# Shaping an antibody against 5-hydroxyisourate hydrolase

A tyrosine near the end of the chain marks this site on mammalian 5-hydroxyisourate hydrolase, where leucine-rich strands meet loops carrying charged side chains. Here an antibody Fv is varied against that surface, and each mutant is compared with the template, the best design so far. All structures and binding effects are computed, with nothing measured.

Target sequence: MESKSSPLTTHVLDTASGLPAQGLCLRLSRLEDLTQQWTELRKSYTDPDGRCPGLLTAGQMKPGIYKLSFDTEAYWMKRGQESFYPYVEVVFTIAKETQKFHVPLLLSPWSYTTYRGS

Starting Fv: VH: EVQLVQSGAEVKKPGESLKISCKGSGYDFAIHFLGWVRQMPGKGLEWMGDIFPLVSFTTYSEKFKVQVTISADKSISTAYLQWSSLKASDTAMYYCARGLDDDGDGFTTQLGYWGQGTLVTVSS VL: DIVMTQTPLSLSVTPGQPASISCRSSQSLSEESAKRYLHWYLQKPGQSPQLLIYKLSNRASGVPDRFSGSGSGTDFTLKISRVEAEDVGVYYCSQTKRLRTTFGQGTKVEIK

A model of the two together, with the target as the first chain:
Amino acid sequence: MESKSSPLTTHVLDTASGLPAQGLCLRLSRLEDLTQQWTELRKSYTDPDGRCPGLLTAGQMKPGIYKLSFDTEAYWMKRGQESFYPYVEVVFTIAKETQKFHVPLLLSPWSYTTYRGS
Amino acid sequence: EVQLVQSGAEVKKPGESLKISCKGSGYDFAIHFLGWVRQMPGKGLEWMGDIFPLVSFTTYSEKFKVQVTISADKSISTAYLQWSSLKASDTAMYYCARGLDDDGDGFTTQLGYWGQGTLVTVSS
Amino acid sequence: DIVMTQTPLSLSVTPGQPASISCRSSQSLSEESAKRYLHWYLQKPGQSPQLLIYKLSNRASGVPDRFSGSGSGTDFTLKISRVEAEDVGVYYCSQTKRLRTTFGQGTKVEIK
């Protein structure tokens, strides 16, 4: 169990239901400097608490530009809800391999909000 | 250290308006749920509602949703509870409280930090 | 809304003896929901409430290990293994499911 030592975590709240967003597919990618292509590092689904344990381990992290891609359209379709967004992406920079990041997401069919967690 | 400092006690008459405040410090005010709790004299706790100030996402108790307005001003780290027309039955202690945030994202609403309370007295 | 019902409403305890407070929810909380949304508070005389136990069984910062929470379904319990003078006050159970908080009526604990 490495979620406590994980350098990158996320937590998704479904503001329409007031519950954590369970079963939301997400992908973590890193930008390759030379090719300017995204390399997918992990595909996962949020658990019943709206989290994704083990998204990135400490040994896998390097400085660079990362992206979290959330398949929000599929999430809302399973709930019979149309969404304005086909997907949501959050792009951020990790400057030091020793840093830890928490990326919360407030999600509704018509808006999303993210910020750096503490 | 997280602190919630509420405005002072109020003595009002029925029909008057009132806006009481709760100023948060020691944390990023915009990204934590902040709730309001009523305690009538000699009675228990009643949750009135809460707000996530960053986007003004507000949830009300059904009992209070047409009686009060909850708002926040992020620029001064202050939340408000407001009545347009007070009743004698609004006489109570009013607490603001912030979610515990054991995860660092502000999504939890169990109330870990409490203001000192604002006594509101409404008498004819 | 989920109604939380506490028993007893008042409790008088000899110092050093155990105490137990029950809380019943109007709707069943699955084990997973209780571990997210079931909490306990203490309001000491003349003070603001304070969080005591959160997410069923986690002690808030500074809460002694003589306090414990447990339960499932509709029935939840706060136990104090040895009541001390500083434990006097009113204890409230609470749930926060769907971002909608409800409190029990409170249990007043006194030392005899």

Numbering runs sequentially along each chain. Antibody residues are labelled VH or VL, and the rest belong to the target. The starting Fv has no reliable modelled pose.

## VH D to L at position 105, F to M at position 107

These CDR-H3 swaps are predicted to boost binding, and both enter the template. A defined pose appears, with VH L105 against target H102 and P104 and its backbone hydrogen-bonded to Y115. VH M107 nestles among H11, L13, P104, L106 and Y115. Greasy side chains plausibly suit this patch, though neither swap can take sole credit.

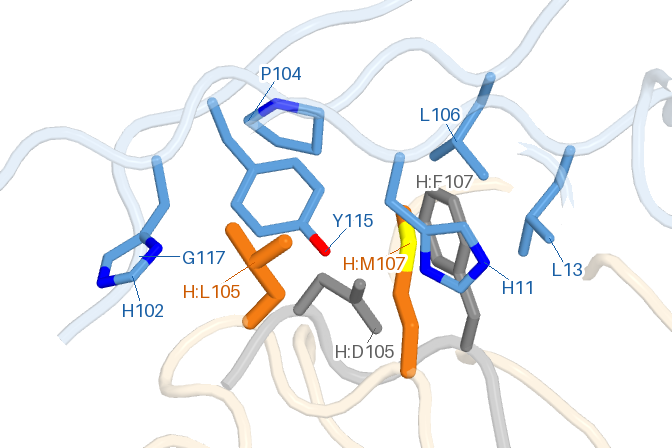
The swaps at VH 105 and 107 near target H102, P104 and Y115, with old side chains gray, new ones orange and target residues blue. The close-ups each come from a single predicted structure, whose polar contacts are dashed; only those that persist from model to model count as bonds in the text.

## VL R to I at position 98

Isoleucine in CDR-L3 has a negative predicted effect. VL R98 rests on target L19, whereas isoleucine only grazes L19, P20 and P48. Extra hydrophobicity apparently offers little without a close fit.

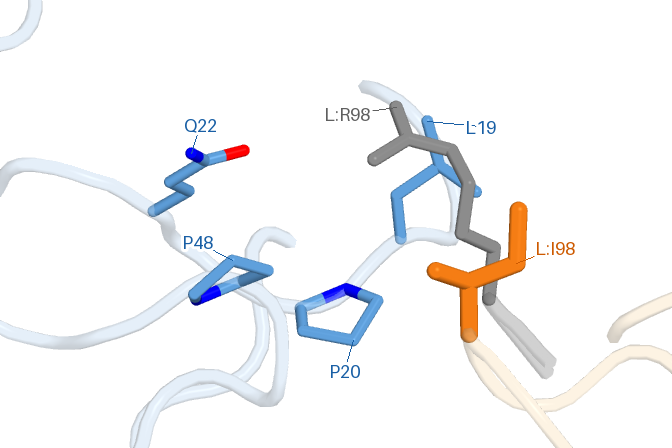
VL R to I at position 98, beside target L19, P20 and P48.

## VL Y to S at position 37, L to A at position 56

With these smaller side chains, the modelled interface deteriorates sharply, leaving no dependable pose. VL Y37 lies against target D49 in the template, while VL L56 has no consistent partner. Losing the ring is the likelier cause, but the swaps are not separated.

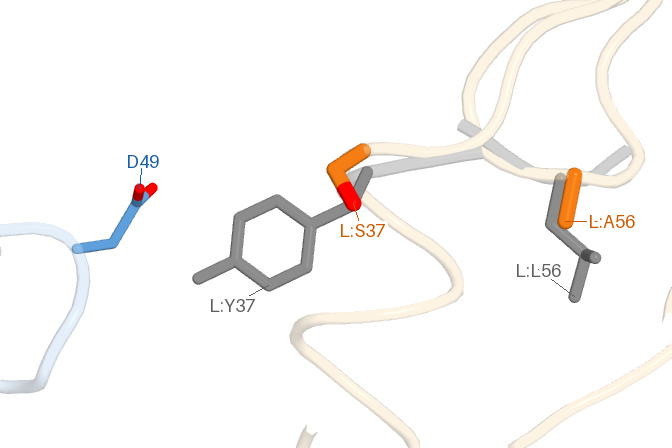
The swaps at VL 37 and 56, overlaid on the template's pose with target D49.

## VH Q to L at position 110

Leucine here is predicted to diminish binding greatly, and the pose becomes uncertain. VH Q110 makes no lasting contact with the target, so any explanation is indirect: perhaps it supports the shape of CDR-H3.

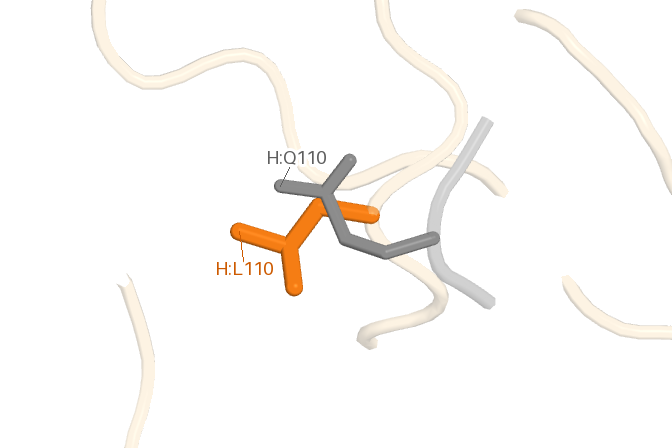
VH Q to L at position 110, with no target residue close enough to show.

## VH T to V at position 59

The predicted effect of this CDR-H2 swap is strongly positive, and valine joins the template. Both side chains merely brush target G18, so local contacts do not explain the gain. Elsewhere, VL R36 now leans on D49 and VL R100 hydrogen-bonds to the G18 backbone. Trading a hydroxyl for a methyl may help the whole Fv settle.

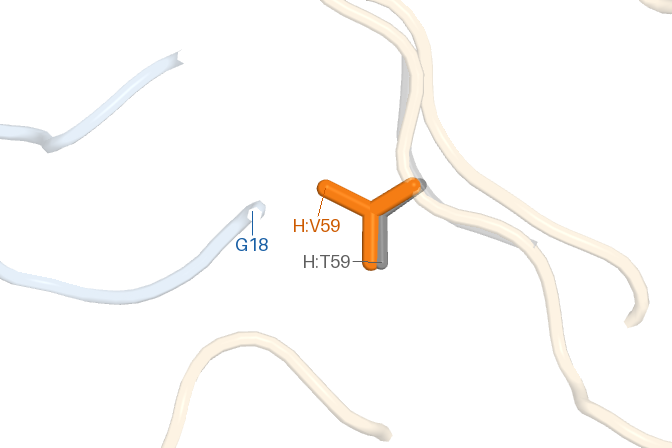
VH T to V at position 59, next to target G18.

## VH G to N at position 104, L to E at position 105

The modelled interface deteriorates with this polar pair. VH N104 trades glycine's backbone bond with target S118 for bonds to S6, T9 and F101. VH E105 bonds through its backbone to R51 and H102 but gives up leucine's packing. The salt bridge from VH D103 to R51 also disappears, and the new bonds seemingly cannot repay such losses.

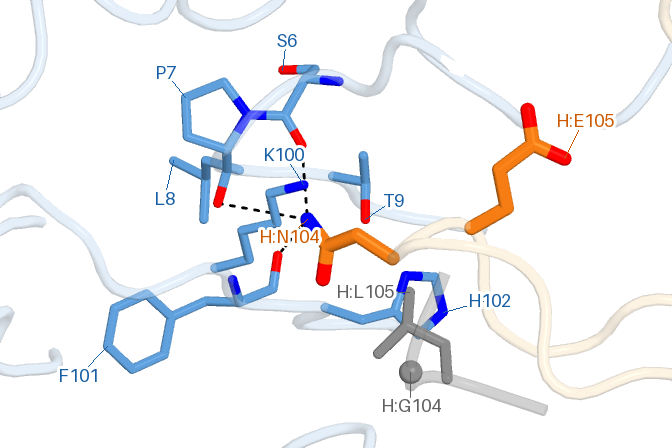
The swaps at VH 104 and 105 near target S6, T9, F101 and H102, with the template overlaid on the new pose.

## VH L to D at position 105, VL R to H at position 98

Together, these swaps are predicted to diminish binding. VH D105 exchanges nonpolar packing for a hydrogen bond to target H11 and a salt bridge to R51, while VL H98 stays on L19. VH I31 loses G117, and VL R100 loses its bond to G18. Either swap could be responsible.

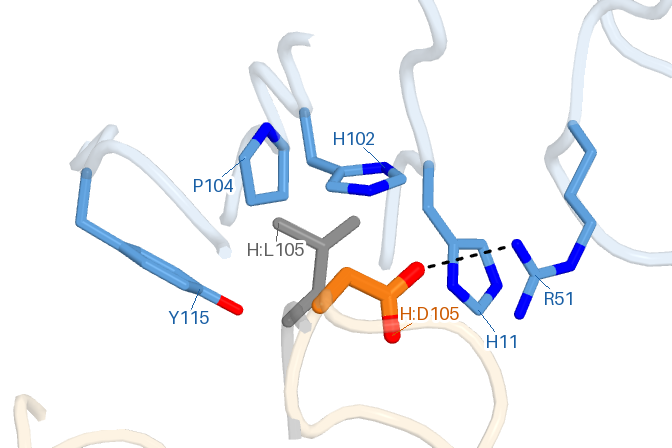
VH L to D at position 105, among target H11, R51 and H102.

## VL R to I at position 36

This CDR-L1 swap has a negative predicted effect. VL R36 forms a salt bridge with target D47 and lies against D49, whereas isoleucine holds neither. New hydrogen bonds from VL S33 to D49 and VL R98 to P48 do not compensate, suggesting that this acidic loop prefers a positive partner.

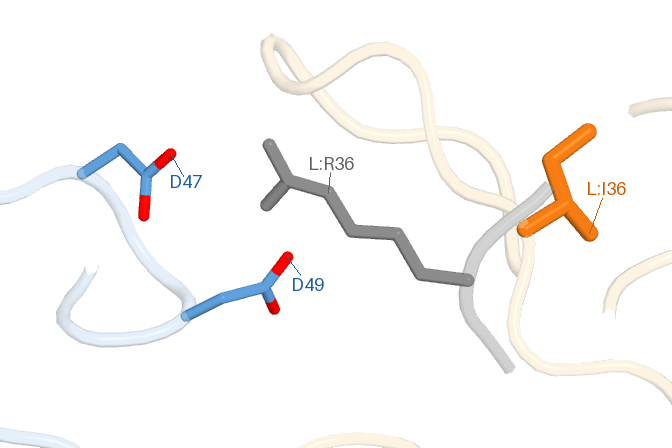
VL R to I at position 36, with target D47 and D49.

## VH D to R at position 103, VL R to K at position 36

The modelled interface deteriorates badly with these charged replacements, and no clear pose remains. Both template residues make salt bridges, VH D103 to target R51 and VL R36 to D47. An arginine facing R51 could be repelled, although lysine's shorter reach may also matter.

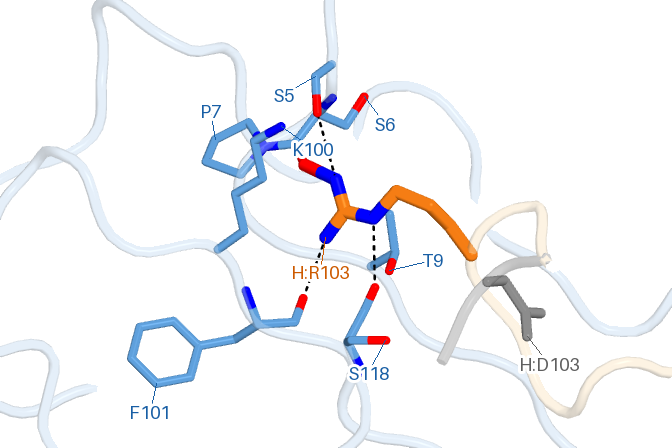
VH D to R at position 103, with target S5, S6, K100 and S118.

## VL L to M at position 99

Methionine here is predicted to diminish binding substantially. VL L99 fits against target L13, L19 and P20, while methionine lets go of L19. The pose shifts, and contacts with G18, D49 and G117 fall away. Leucine's branched shape seems to help position the Fv.

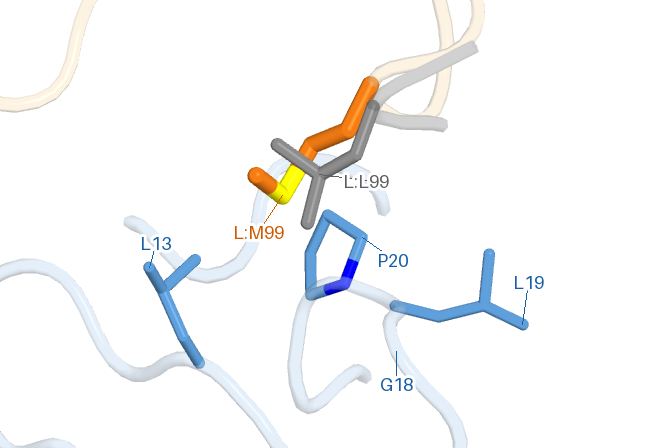
VL L to M at position 99, near target L13, L19 and P20.

## VH F to G at position 33, G to A at position 104

For this pair, the predicted effect is strongly negative, with no trustworthy pose. VH F33 in CDR-H1 normally covers target L13, and VH G104 bonds backbone to backbone with S118. Removing the ring may leave a gap, while alanine may restrict the CDR-H3 turn.

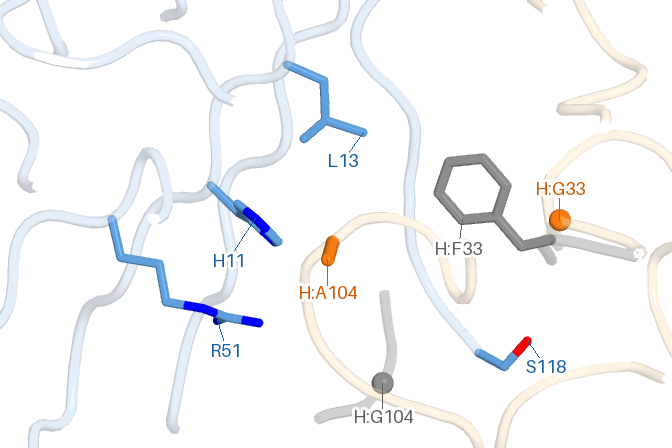
The swaps at VH 33 and 104, overlaid on the template's pose near target L13 and S118.

## VH L to D at position 105, M to F at position 107

Restoring these two starting residues leaves predicted binding about level, so the template stays. VH F107 touches the same target residues as methionine. VH D105 bonds to H11 and R51, perhaps offsetting lost packing on P104. With VH V59 present, the first mutant's swaps appear dispensable as a pair.

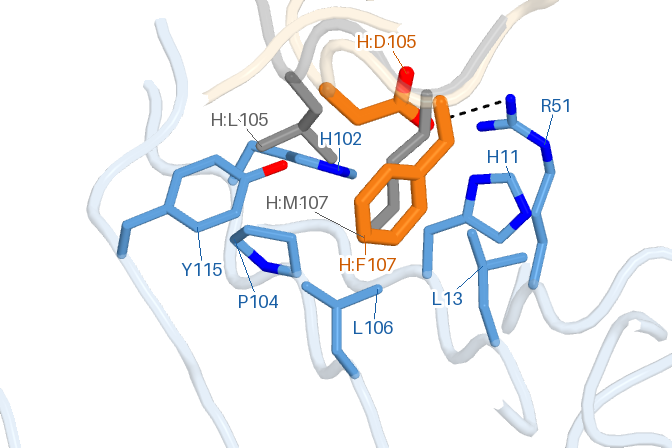
The swaps at VH 105 and 107, among target H11, R51, P104 and Y115.

## VH F to H at position 57

Histidine in CDR-H2 makes the modelled interface deteriorate severely, and the pose is no longer reliable. VH F57 spans target L13, T15 and G18. A smaller, more polar ring probably covers that surface poorly.

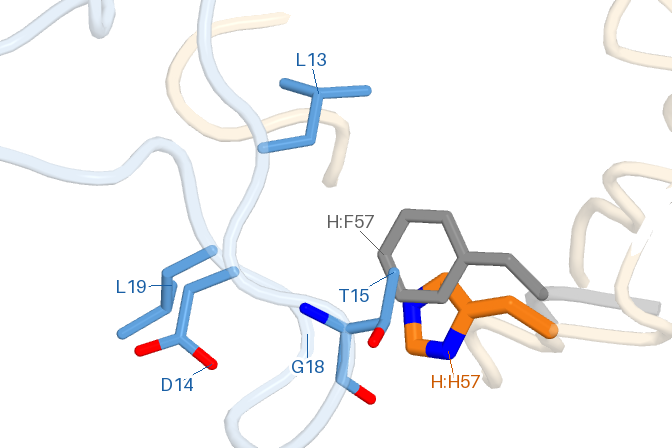
VH F to H at position 57, overlaid on the template's pose by target L13, T15 and G18.

## VH F to W at position 57

Tryptophan's predicted effect is also strongly negative. It keeps phenylalanine's partners and adds a hydrogen bond to the target T15 backbone. Elsewhere, VH D101 gains a bond to S118 and VH I31 loses G117. These contacts hardly explain so large a drop, though the bulkier ring may strain the fit.

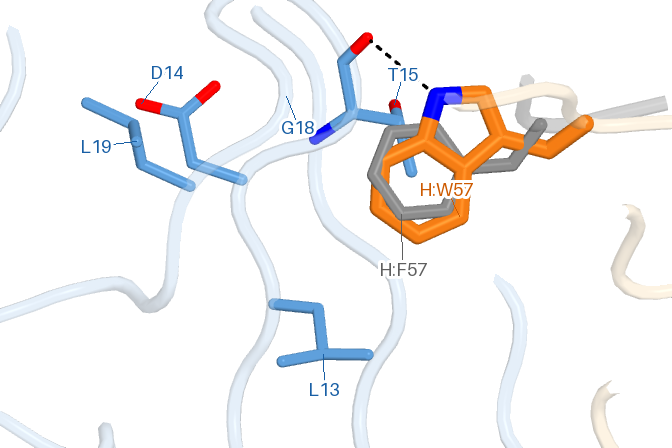
VH F to W at position 57, by target L13, T15 and G18.

## VH L to V at position 105, VL R to N at position 98

This combination is predicted to boost binding and becomes the template. VH V105 retains leucine's contacts and adds packing against target Y115, while VL N98 still rests on L19. Compact valine may fit more snugly, but asparagine could contribute too.

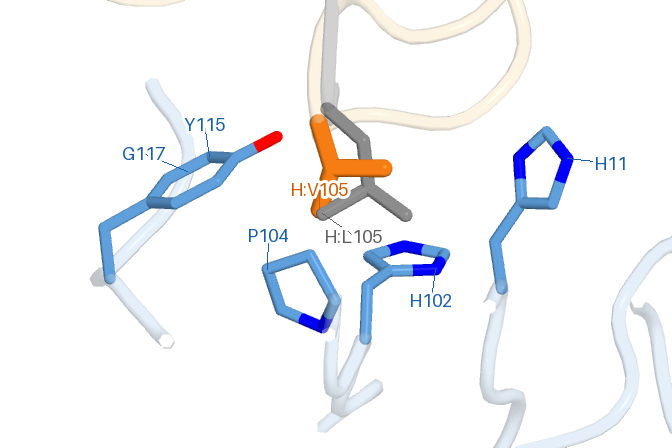
VH L to V at position 105, among target H102, P104 and Y115.

## VH V to N at position 59, VL N to W at position 98

These swaps are predicted to diminish binding steeply, leaving the pose unresolved. In the template, VH V59 skims target G18 and VL N98 meets L19. Polarity at VH 59 may hurt, consistent with valine outperforming threonine, or tryptophan may crowd L19.

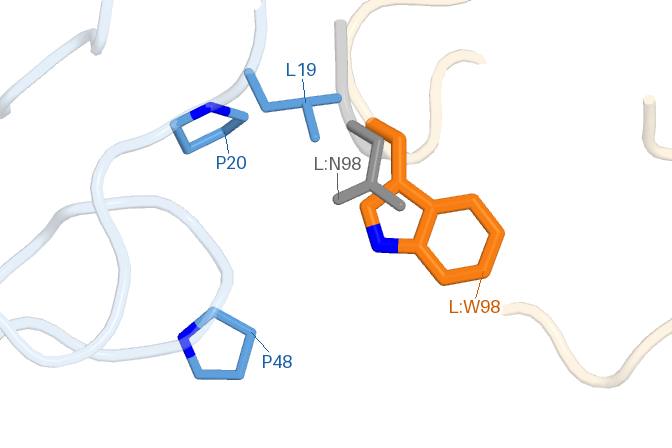
VL N to W at position 98, near target L19, P20 and P48.

## VH V to D at position 105, VL R to K at position 100

The predicted effect of this pair is roughly neutral, and the template is kept. VH D105 engages target H11 and R51 and still touches P104, but no longer presses against H102 or Y115. VL K100 lacks arginine's bond to G18. The gains and losses may cancel.

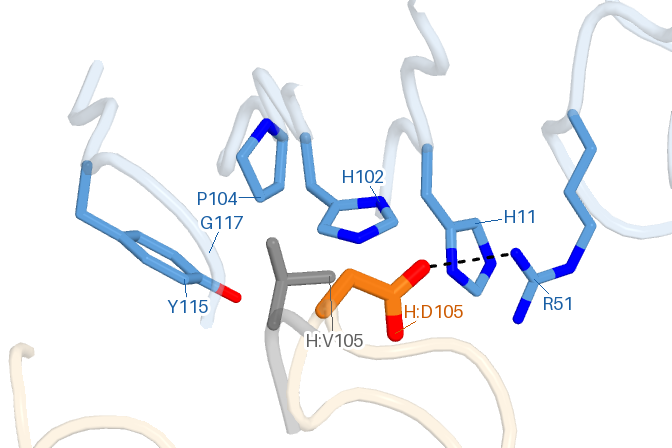
VH V to D at position 105, with target H11, R51 and P104.

## What this target wants

The best design carries VH V59, V105 and M107 with VL N98. Its pose is confidently modelled, and its predicted binding is far better than the starting Fv's.

Final Fv: VH: EVQLVQSGAEVKKPGESLKISCKGSGYDFAIHFLGWVRQMPGKGLEWMGDIFPLVSFTVYSEKFKVQVTISADKSISTAYLQWSSLKASDTAMYYCARGLDDDGVGMTTQLGYWGQGTLVTVSS VL: DIVMTQTPLSLSVTPGQPASISCRSSQSLSEESAKRYLHWYLQKPGQSPQLLIYKLSNRASGVPDRFSGSGSGTDFTLKISRVEAEDVGVYYCSQTKNLRTTFGQGTKVEIK

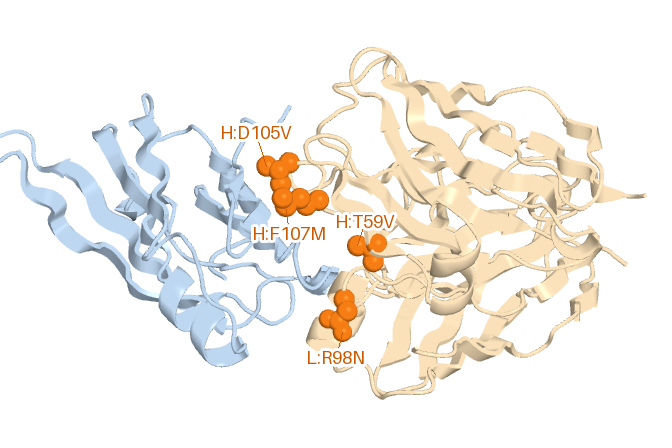
The final complex, with the target pale blue, the Fv pale orange and side chains that differ from the start as orange spheres.

The predictions favor a closely fitted hydrophobic core. VH F33, VH F57 and VL L99 gather around target L13, while VH I31, F52, L54 and V55 cover the patch around L106, T113 and Y115. VH 107 links these areas with a large nonpolar side chain, either methionine or phenylalanine. VH 105 can pack as valine or, in some combinations, reach R51 as aspartate. The clearest single gain is valine at VH 59, despite its minimal contact.

Around that core, they favor complementary polar partners: VH D103 for target R51, VL R36 and Y37 for D47 and D49, and the backbone of VH G104 for S118.

They argue against removing those charge pairs, resizing VH F57 or replacing VL L99 with methionine. Added hydrophobicity is no general remedy either, since it lowers predicted binding at VL 36, VL 98 and even VH 110, which has no steady contact with the target.